# Editing an antibody Fv against a bacterial PilT-like protein

The starting design is an antibody Fv whose heavy-chain and light-chain loops lie across a patch of helix, loop and strand on a bacterial PilT-like protein. All structures and binding changes here are computed predictions, not measurements.

Target sequence: MKFLIDTHTFLWFVSGSVELSQVAREHIENGYHDIYISIASLWEISIKSAIGRLPILGEYETVIDDVIDNEIEILPINFSHTLTQYKLPFYHRDPFDRIIVSQAIIENMNLISCDTIFDVYLENRSIKRIW

Starting design: VH: EVQLVQSGAEVKKPGASVKVSCKASGYTSAQDFTHWVRQAPGQGLEWIGYIVPYFGKTTYRRKFQGRVTMTADTSTSTVYMELSSLRSEDTAVYYCARSPLGRRRVWYWGQGTLVTVSS VL: DVQVTQSPSSLSASVGDRVTITCRSSQSLNPNSRFNSLSWYLHKPGKAPQLLIYEFSNRASGVPDRFSGSGSGTDFTLTISSLQPEDFATYYCQQTYRHIATFGQGTKVEIK

Residues are numbered sequentially along each chain, not by an antibody scheme.

Heavy-chain Phe33, Phe55 and Lys57 gather around Ile68 on a target helix. Heavy-chain Leu101 rests against target Glu73, while heavy-chain Arg104 and Arg105 form salt bridges with Glu71 in a target loop. Light-chain Asn32, Arg34 and Phe35 span the target surface from Gly31 to Glu71, and light-chain Arg98 and His99 meet the end of the helix.

## Trial 1: heavy-chain R103E

The R103E variant is predicted to bind less strongly than the starting design. Arg103, in CDR-H3, has no persistent contact with the target, and the variant cannot be placed with confidence, so contacts do not explain the loss. The added negative charge may be unwelcome near this acidic surface. The edit is dropped.

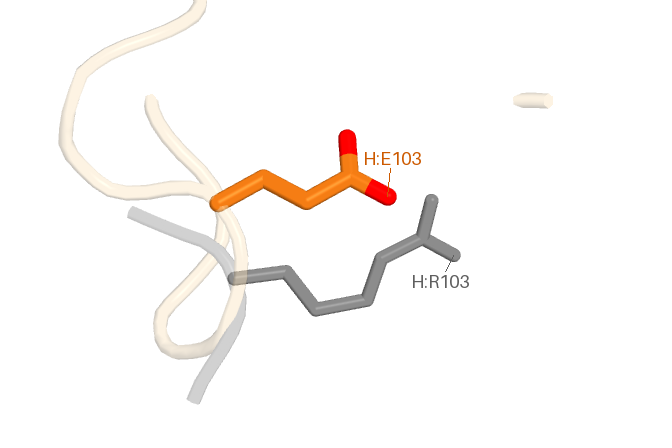
Heavy-chain R103E, with the old side chain in gray and the new in orange; target residues, blue in other close-ups, are too distant to appear. Only one of the repeated predictions is pictured each time, with dashes for its possible hydrogen bonds; some don't hold up in repeat predictions, and the text doesn't count them.

## Trial 2: heavy-chain K57S

Taken on its own, K57S appears to strongly disfavor modelled binding. Lys57, in CDR-H2, forms salt bridges with target Asp65 and Asp69 and lies against Ile68. The variant has no reliable pose, but a short, neutral serine presumably replaces neither the charge nor the packing. Lysine stays.

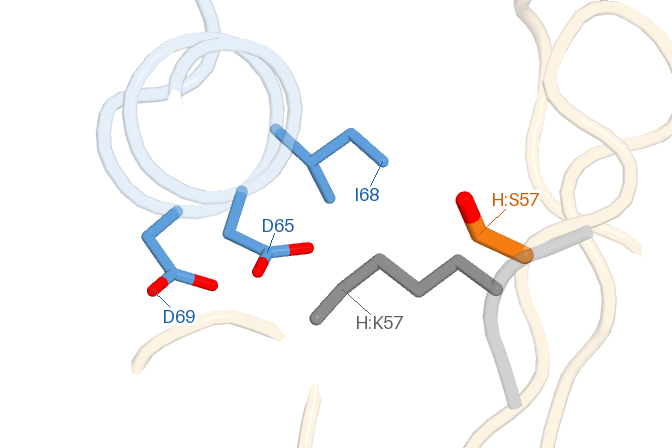
Heavy-chain K57S beside target Asp65, Ile68 and Asp69.

## Trial 3: light-chain R34K

With R34K in place, the binder is expected to hold the target far more loosely. Arg34, in CDR-L1, hydrogen-bonds to the backbone of target Ile28, Asn70 and Glu71. Its own backbone bonds to that of target Glu29, and it nestles against Asn30, Gly31, Ile35 and Glu71.

The lysine variant yields no trustworthy arrangement. Because lysine keeps the positive charge, the likely missing feature is arginine's broad guanidinium group, which donates hydrogen bonds in several directions. The edit is discarded.

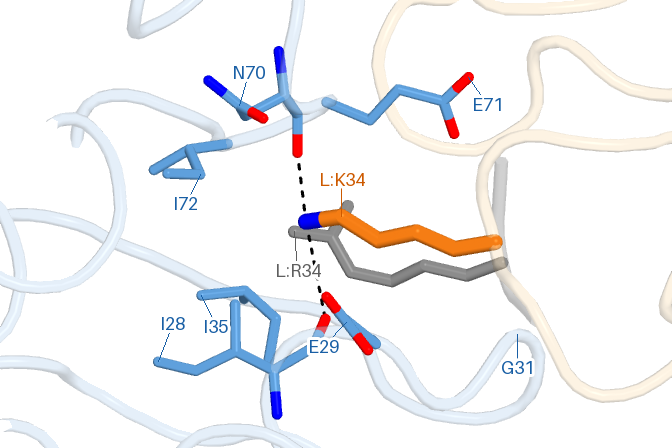
Light-chain R34K among target Ile28, Glu29, Gly31, Ile35, Asn70, Glu71 and Ile72.

## Trial 4: light-chain R34Y

R34Y greatly weakens predicted binding. Again the complex is too uncertain for new contacts to be assigned. Tyrosine is large and has a hydroxyl, but probably cannot reproduce arginine's bonds to the target backbone. Neither charge nor bulk alone seems sufficient here, and the starting design remains the running best.

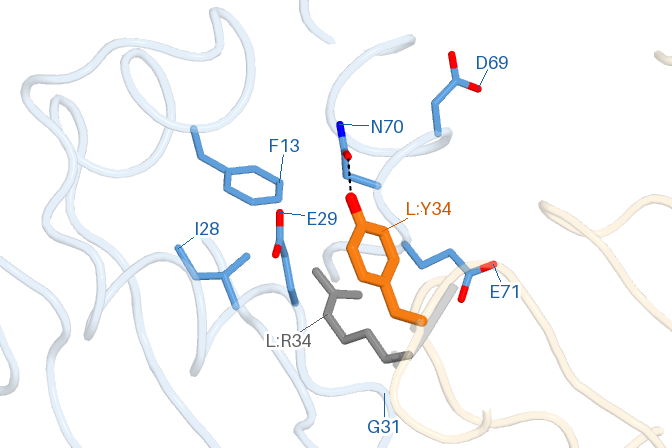
Light-chain R34Y with nearby target residues, including Phe13, Ile28, Asn70 and Glu71.

## Trial 5: heavy-chain S99R

Compared with the running best, the binder carrying S99R shows a large gain in predicted affinity. Ser99, in CDR-H3, makes no lasting contact, whereas arginine forms a salt bridge with target Glu71. Its length and charge plausibly let it engage a carboxylate that serine cannot reach.

Elsewhere, heavy-chain Gln31 gains a hydrogen bond to the backbone of target Ile74, and the backbone of heavy-chain Arg103 bonds to target Asp34. Light-chain Arg34 adds packing against target Glu29, while light-chain Arg98 loses its packing against target Asp69. The benefit may therefore include a wider settling of the interface. S99R is carried forward.

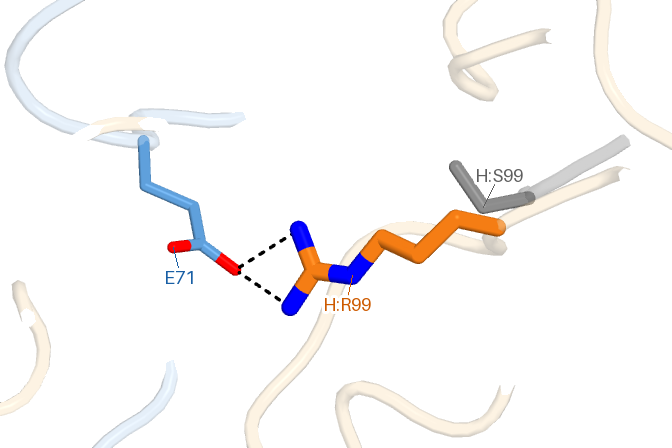
Heavy-chain S99R beside target Glu71.

## Trial 6: heavy-chain G56D

The G56D variant is computed to bind less strongly than the running best, which now contains S99R. Neither residue at this CDR-H2 position consistently touches the target, so the contacts offer no explanation. The loop may need glycine's flexibility, or the acidic target may repel aspartate. Glycine is retained.

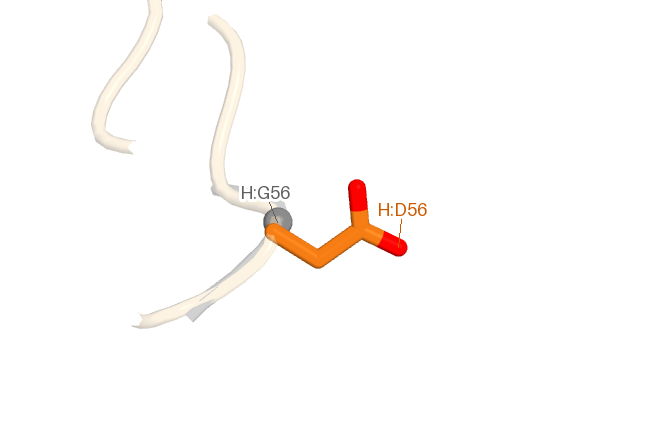
Heavy-chain G56D, with no target residue near enough to be drawn.

## Trial 7: heavy-chain F55D

By itself, F55D appears to disfavor predicted binding severely. Phe55, in CDR-H2, covers a hydrophobic patch formed by target Ile64, Ile68 and Ile74. No dependable pose emerges with aspartate, whose small, charged side chain would be costly to bury against isoleucines. The edit is set aside.

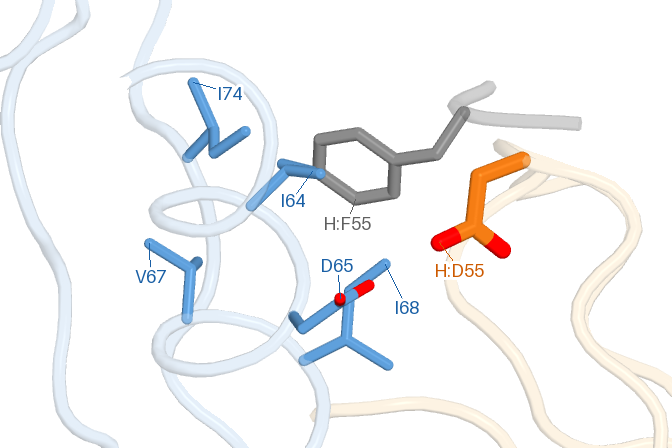
Heavy-chain F55D beside target Ile64, Asp65, Val67, Ile68 and Ile74.

## Trial 8: heavy-chain Q31I

Once Q31I is introduced, the modelled binder holds the target much more loosely. Gln31, in CDR-H1, lies against target Ile74 and hydrogen-bonds to its backbone. Isoleucine keeps no regular contact, and a new hydrogen bond between light-chain His99 and target Glu71 evidently does not compensate. This part of the target strand seems to need a polar partner, despite its hydrophobic side chain. Glutamine stays.

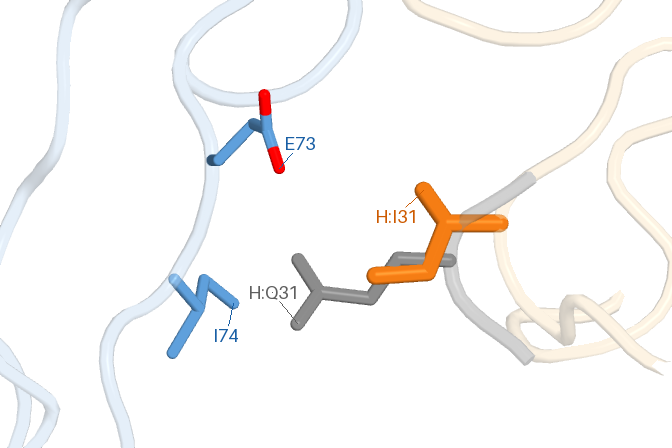
Heavy-chain Q31I beside target Glu73 and Ile74.

## Trial 9: heavy-chain S29N

S29N improves predicted binding. Ser29, in CDR-H1, has no stable partner on the target, but asparagine hydrogen-bonds to target Glu73. Its slightly longer side chain probably brings a donor within reach of that strand residue. S29N joins S99R in the running best.

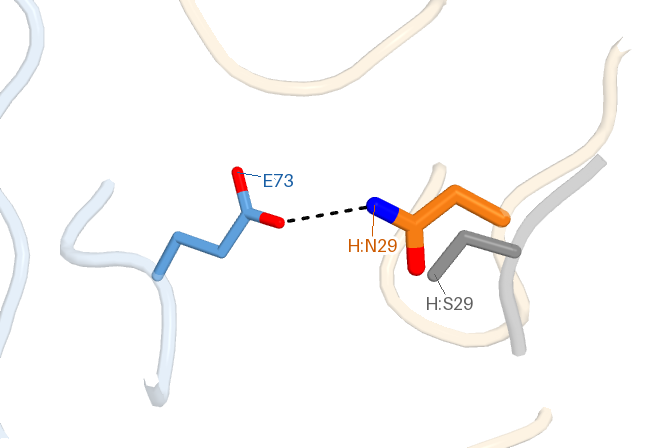
Heavy-chain S29N beside target Glu73.

## Trial 10: heavy-chain F55I

Relative to the running best, the binder carrying F55I shows a large loss of computed affinity. Isoleucine still touches target Ile64 and Ile68 but, unlike phenylalanine, misses Ile74, which heavy-chain Tyr54 now contacts. Together with F55D, this suggests that the patch needs the reach and broad face of the ring as well as its hydrophobicity. Phenylalanine is kept.

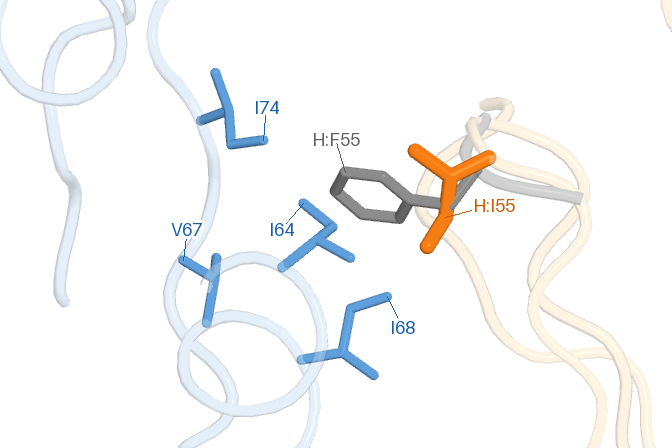
Heavy-chain F55I beside target Ile64, Val67, Ile68 and Ile74.

## Trial 11: heavy-chain L101Y

The L101Y variant is predicted to bind far less strongly. Leu101, in CDR-H3, simply rests against target Glu73. Tyrosine keeps that contact, extends over Ile68, Glu71 and Ile72, and hydrogen-bonds to the backbone of Val67 and Ile72. Heavy-chain Gly102 and light-chain Arg34 and His99 also gain hydrogen bonds to the target.

However, heavy-chain Asn29 loses its bond to target Glu73, and heavy-chain Gln31 loses both its bond and its packing at target Ile74. The larger ring may push CDR-H1 away from the strand, at a cost the new contacts do not repay. Leucine remains.

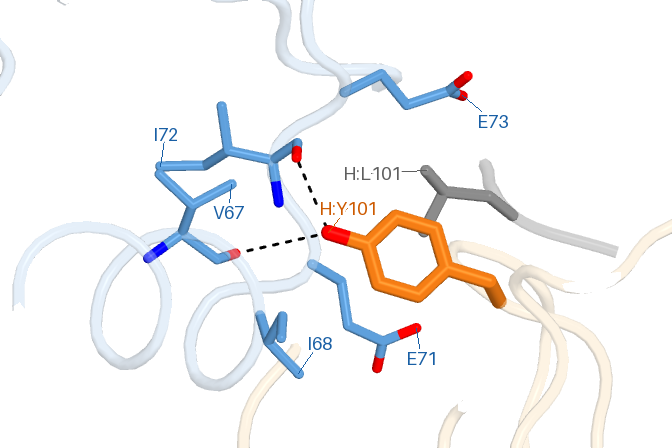
Heavy-chain L101Y among target Val67, Ile68, Glu71, Ile72 and Glu73.

## Trial 12: heavy-chain V52M

Considered alone, V52M appears to disfavor computed binding. Valine and methionine at this CDR-H2 position both touch target Ile68, leaving the loss unexplained by contacts. The longer, more flexible methionine may fit less comfortably where compact valine already reaches. The edit is dropped.

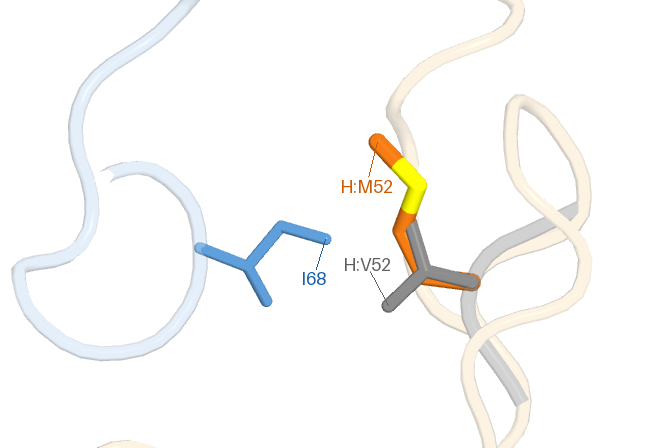
Heavy-chain V52M beside target Ile68.

## Trial 13: light-chain N32D

With N32D in place, the binder is predicted to bind about as before. Both asparagine and aspartate at this CDR-L1 position bond to target Gly31, backbone to backbone. That interaction does not use the side chain, which probably explains why the new charge is tolerated. The running best keeps asparagine.

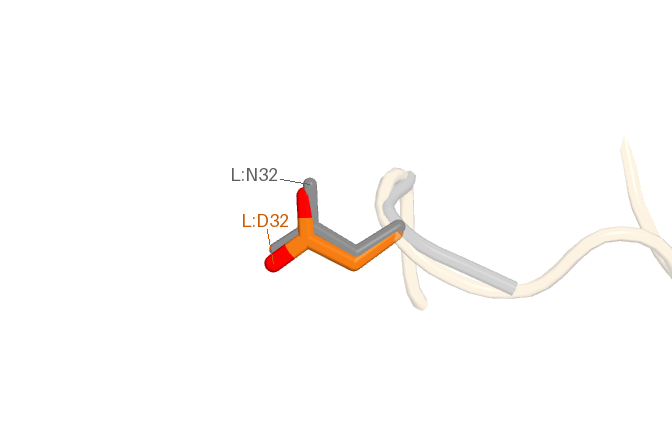
Light-chain N32D, with no target residue close enough to be shown.

## Trial 14: heavy-chain Q31T

Q31T sharply weakens predicted binding. Threonine gives up glutamine's hydrogen bond and packing at target Ile74 and finds no consistent partner. Heavy-chain Asn29, Arg99 and Arg103 also lose their links to target Glu73, Glu71 and Asp34, respectively, although heavy-chain Lys57 regains a salt bridge and light-chain Arg98 regains packing, both at target Asp69.

Threonine is polar but, like isoleucine, branches close to the backbone. Both results suggest that this position needs length as well as hydrogen-bonding ability. The edit is not kept.

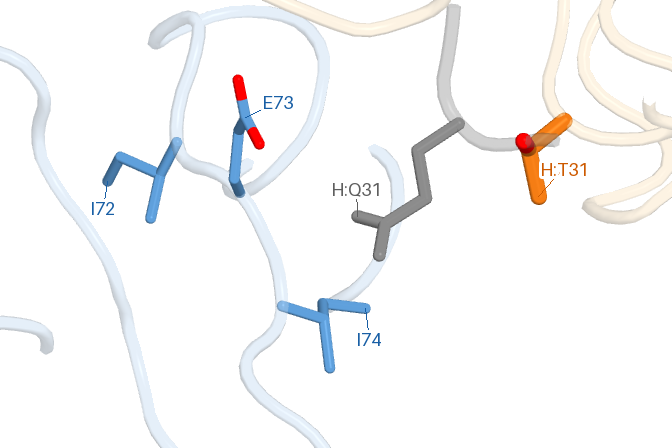
Heavy-chain Q31T beside target Ile72, Glu73 and Ile74.

## Trial 15: light-chain R98K

Against the running best, the binder carrying R98K shows essentially no change in expected affinity. Arg98, in CDR-L3, hydrogen-bonds to target Asn70 and the backbone of Asp69, whereas lysine only leans against Asp69. Those bonds apparently add little, or the retained charge and new packing offset their loss. The same substitution is very costly at light-chain position 34, so how conservative an edit is depends on its setting. Arginine stays.

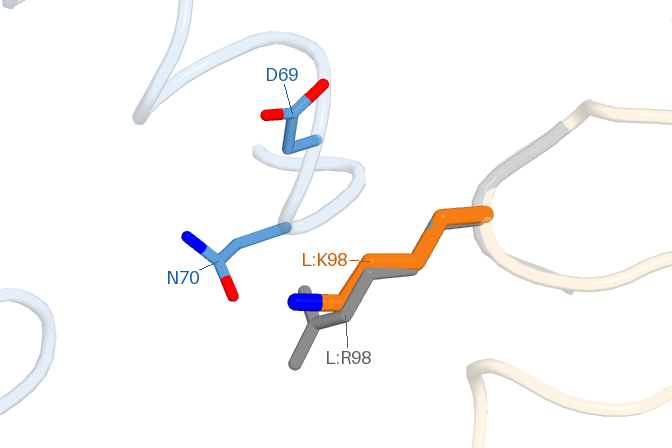
Light-chain R98K beside target Asp69 and Asn70.

## The final design: heavy-chain S29N/S99R

The overall best design carries heavy-chain S29N/S99R and is predicted to bind far more strongly than the start. Its interface is modelled with moderate confidence.

Final design: VH: EVQLVQSGAEVKKPGASVKVSCKASGYTNAQDFTHWVRQAPGQGLEWIGYIVPYFGKTTYRRKFQGRVTMTADTSTSTVYMELSSLRSEDTAVYYCARRPLGRRRVWYWGQGTLVTVSS VL: DVQVTQSPSSLSASVGDRVTITCRSSQSLNPNSRFNSLSWYLHKPGKAPQLLIYEFSNRASGVPDRFSGSGSGTDFTLTISSLQPEDFATYYCQQTYRHIATFGQGTKVEIK

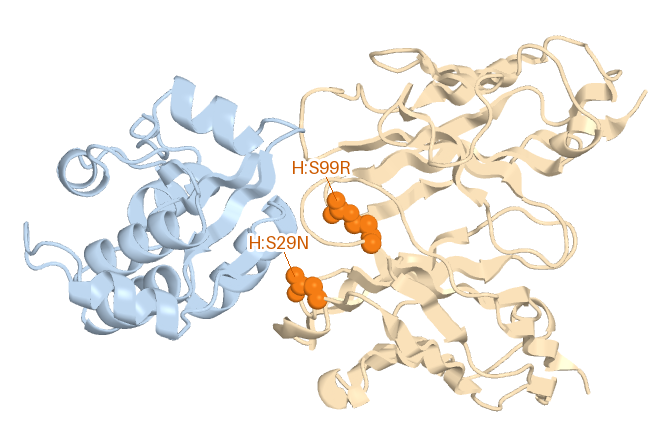
The whole final complex, with the target in pale blue, the binder in pale orange and the heavy-chain S29N/S99R side chains as orange spheres.

## What this target wants from a binder

The predictions favor an aromatic ring at heavy-chain position 55 over target Ile64, Ile68 and Ile74, with compact heavy-chain Val52 alongside. Around that patch they favor long, positive side chains: heavy-chain Lys57 for target Asp65 and heavy-chain Arg99 for target Glu71. At light-chain position 34, they prefer arginine, with its bonds to the target backbone. Along the target strand they favor amides, heavy-chain Asn29 for Glu73 and heavy-chain Gln31 for the backbone of Ile74.

The edits to avoid are acidic residues at heavy-chain positions 55, 56 and 103, isoleucine or threonine in place of heavy-chain Gln31, and extra bulk at heavy-chain positions 52 and 101. Light-chain positions 32 and 98 tolerate the close substitutes tried. Overall, the predictions favor giving an unengaged position a complementary partner on the target while preserving the hydrophobic patch and the hydrogen bonds along the strand.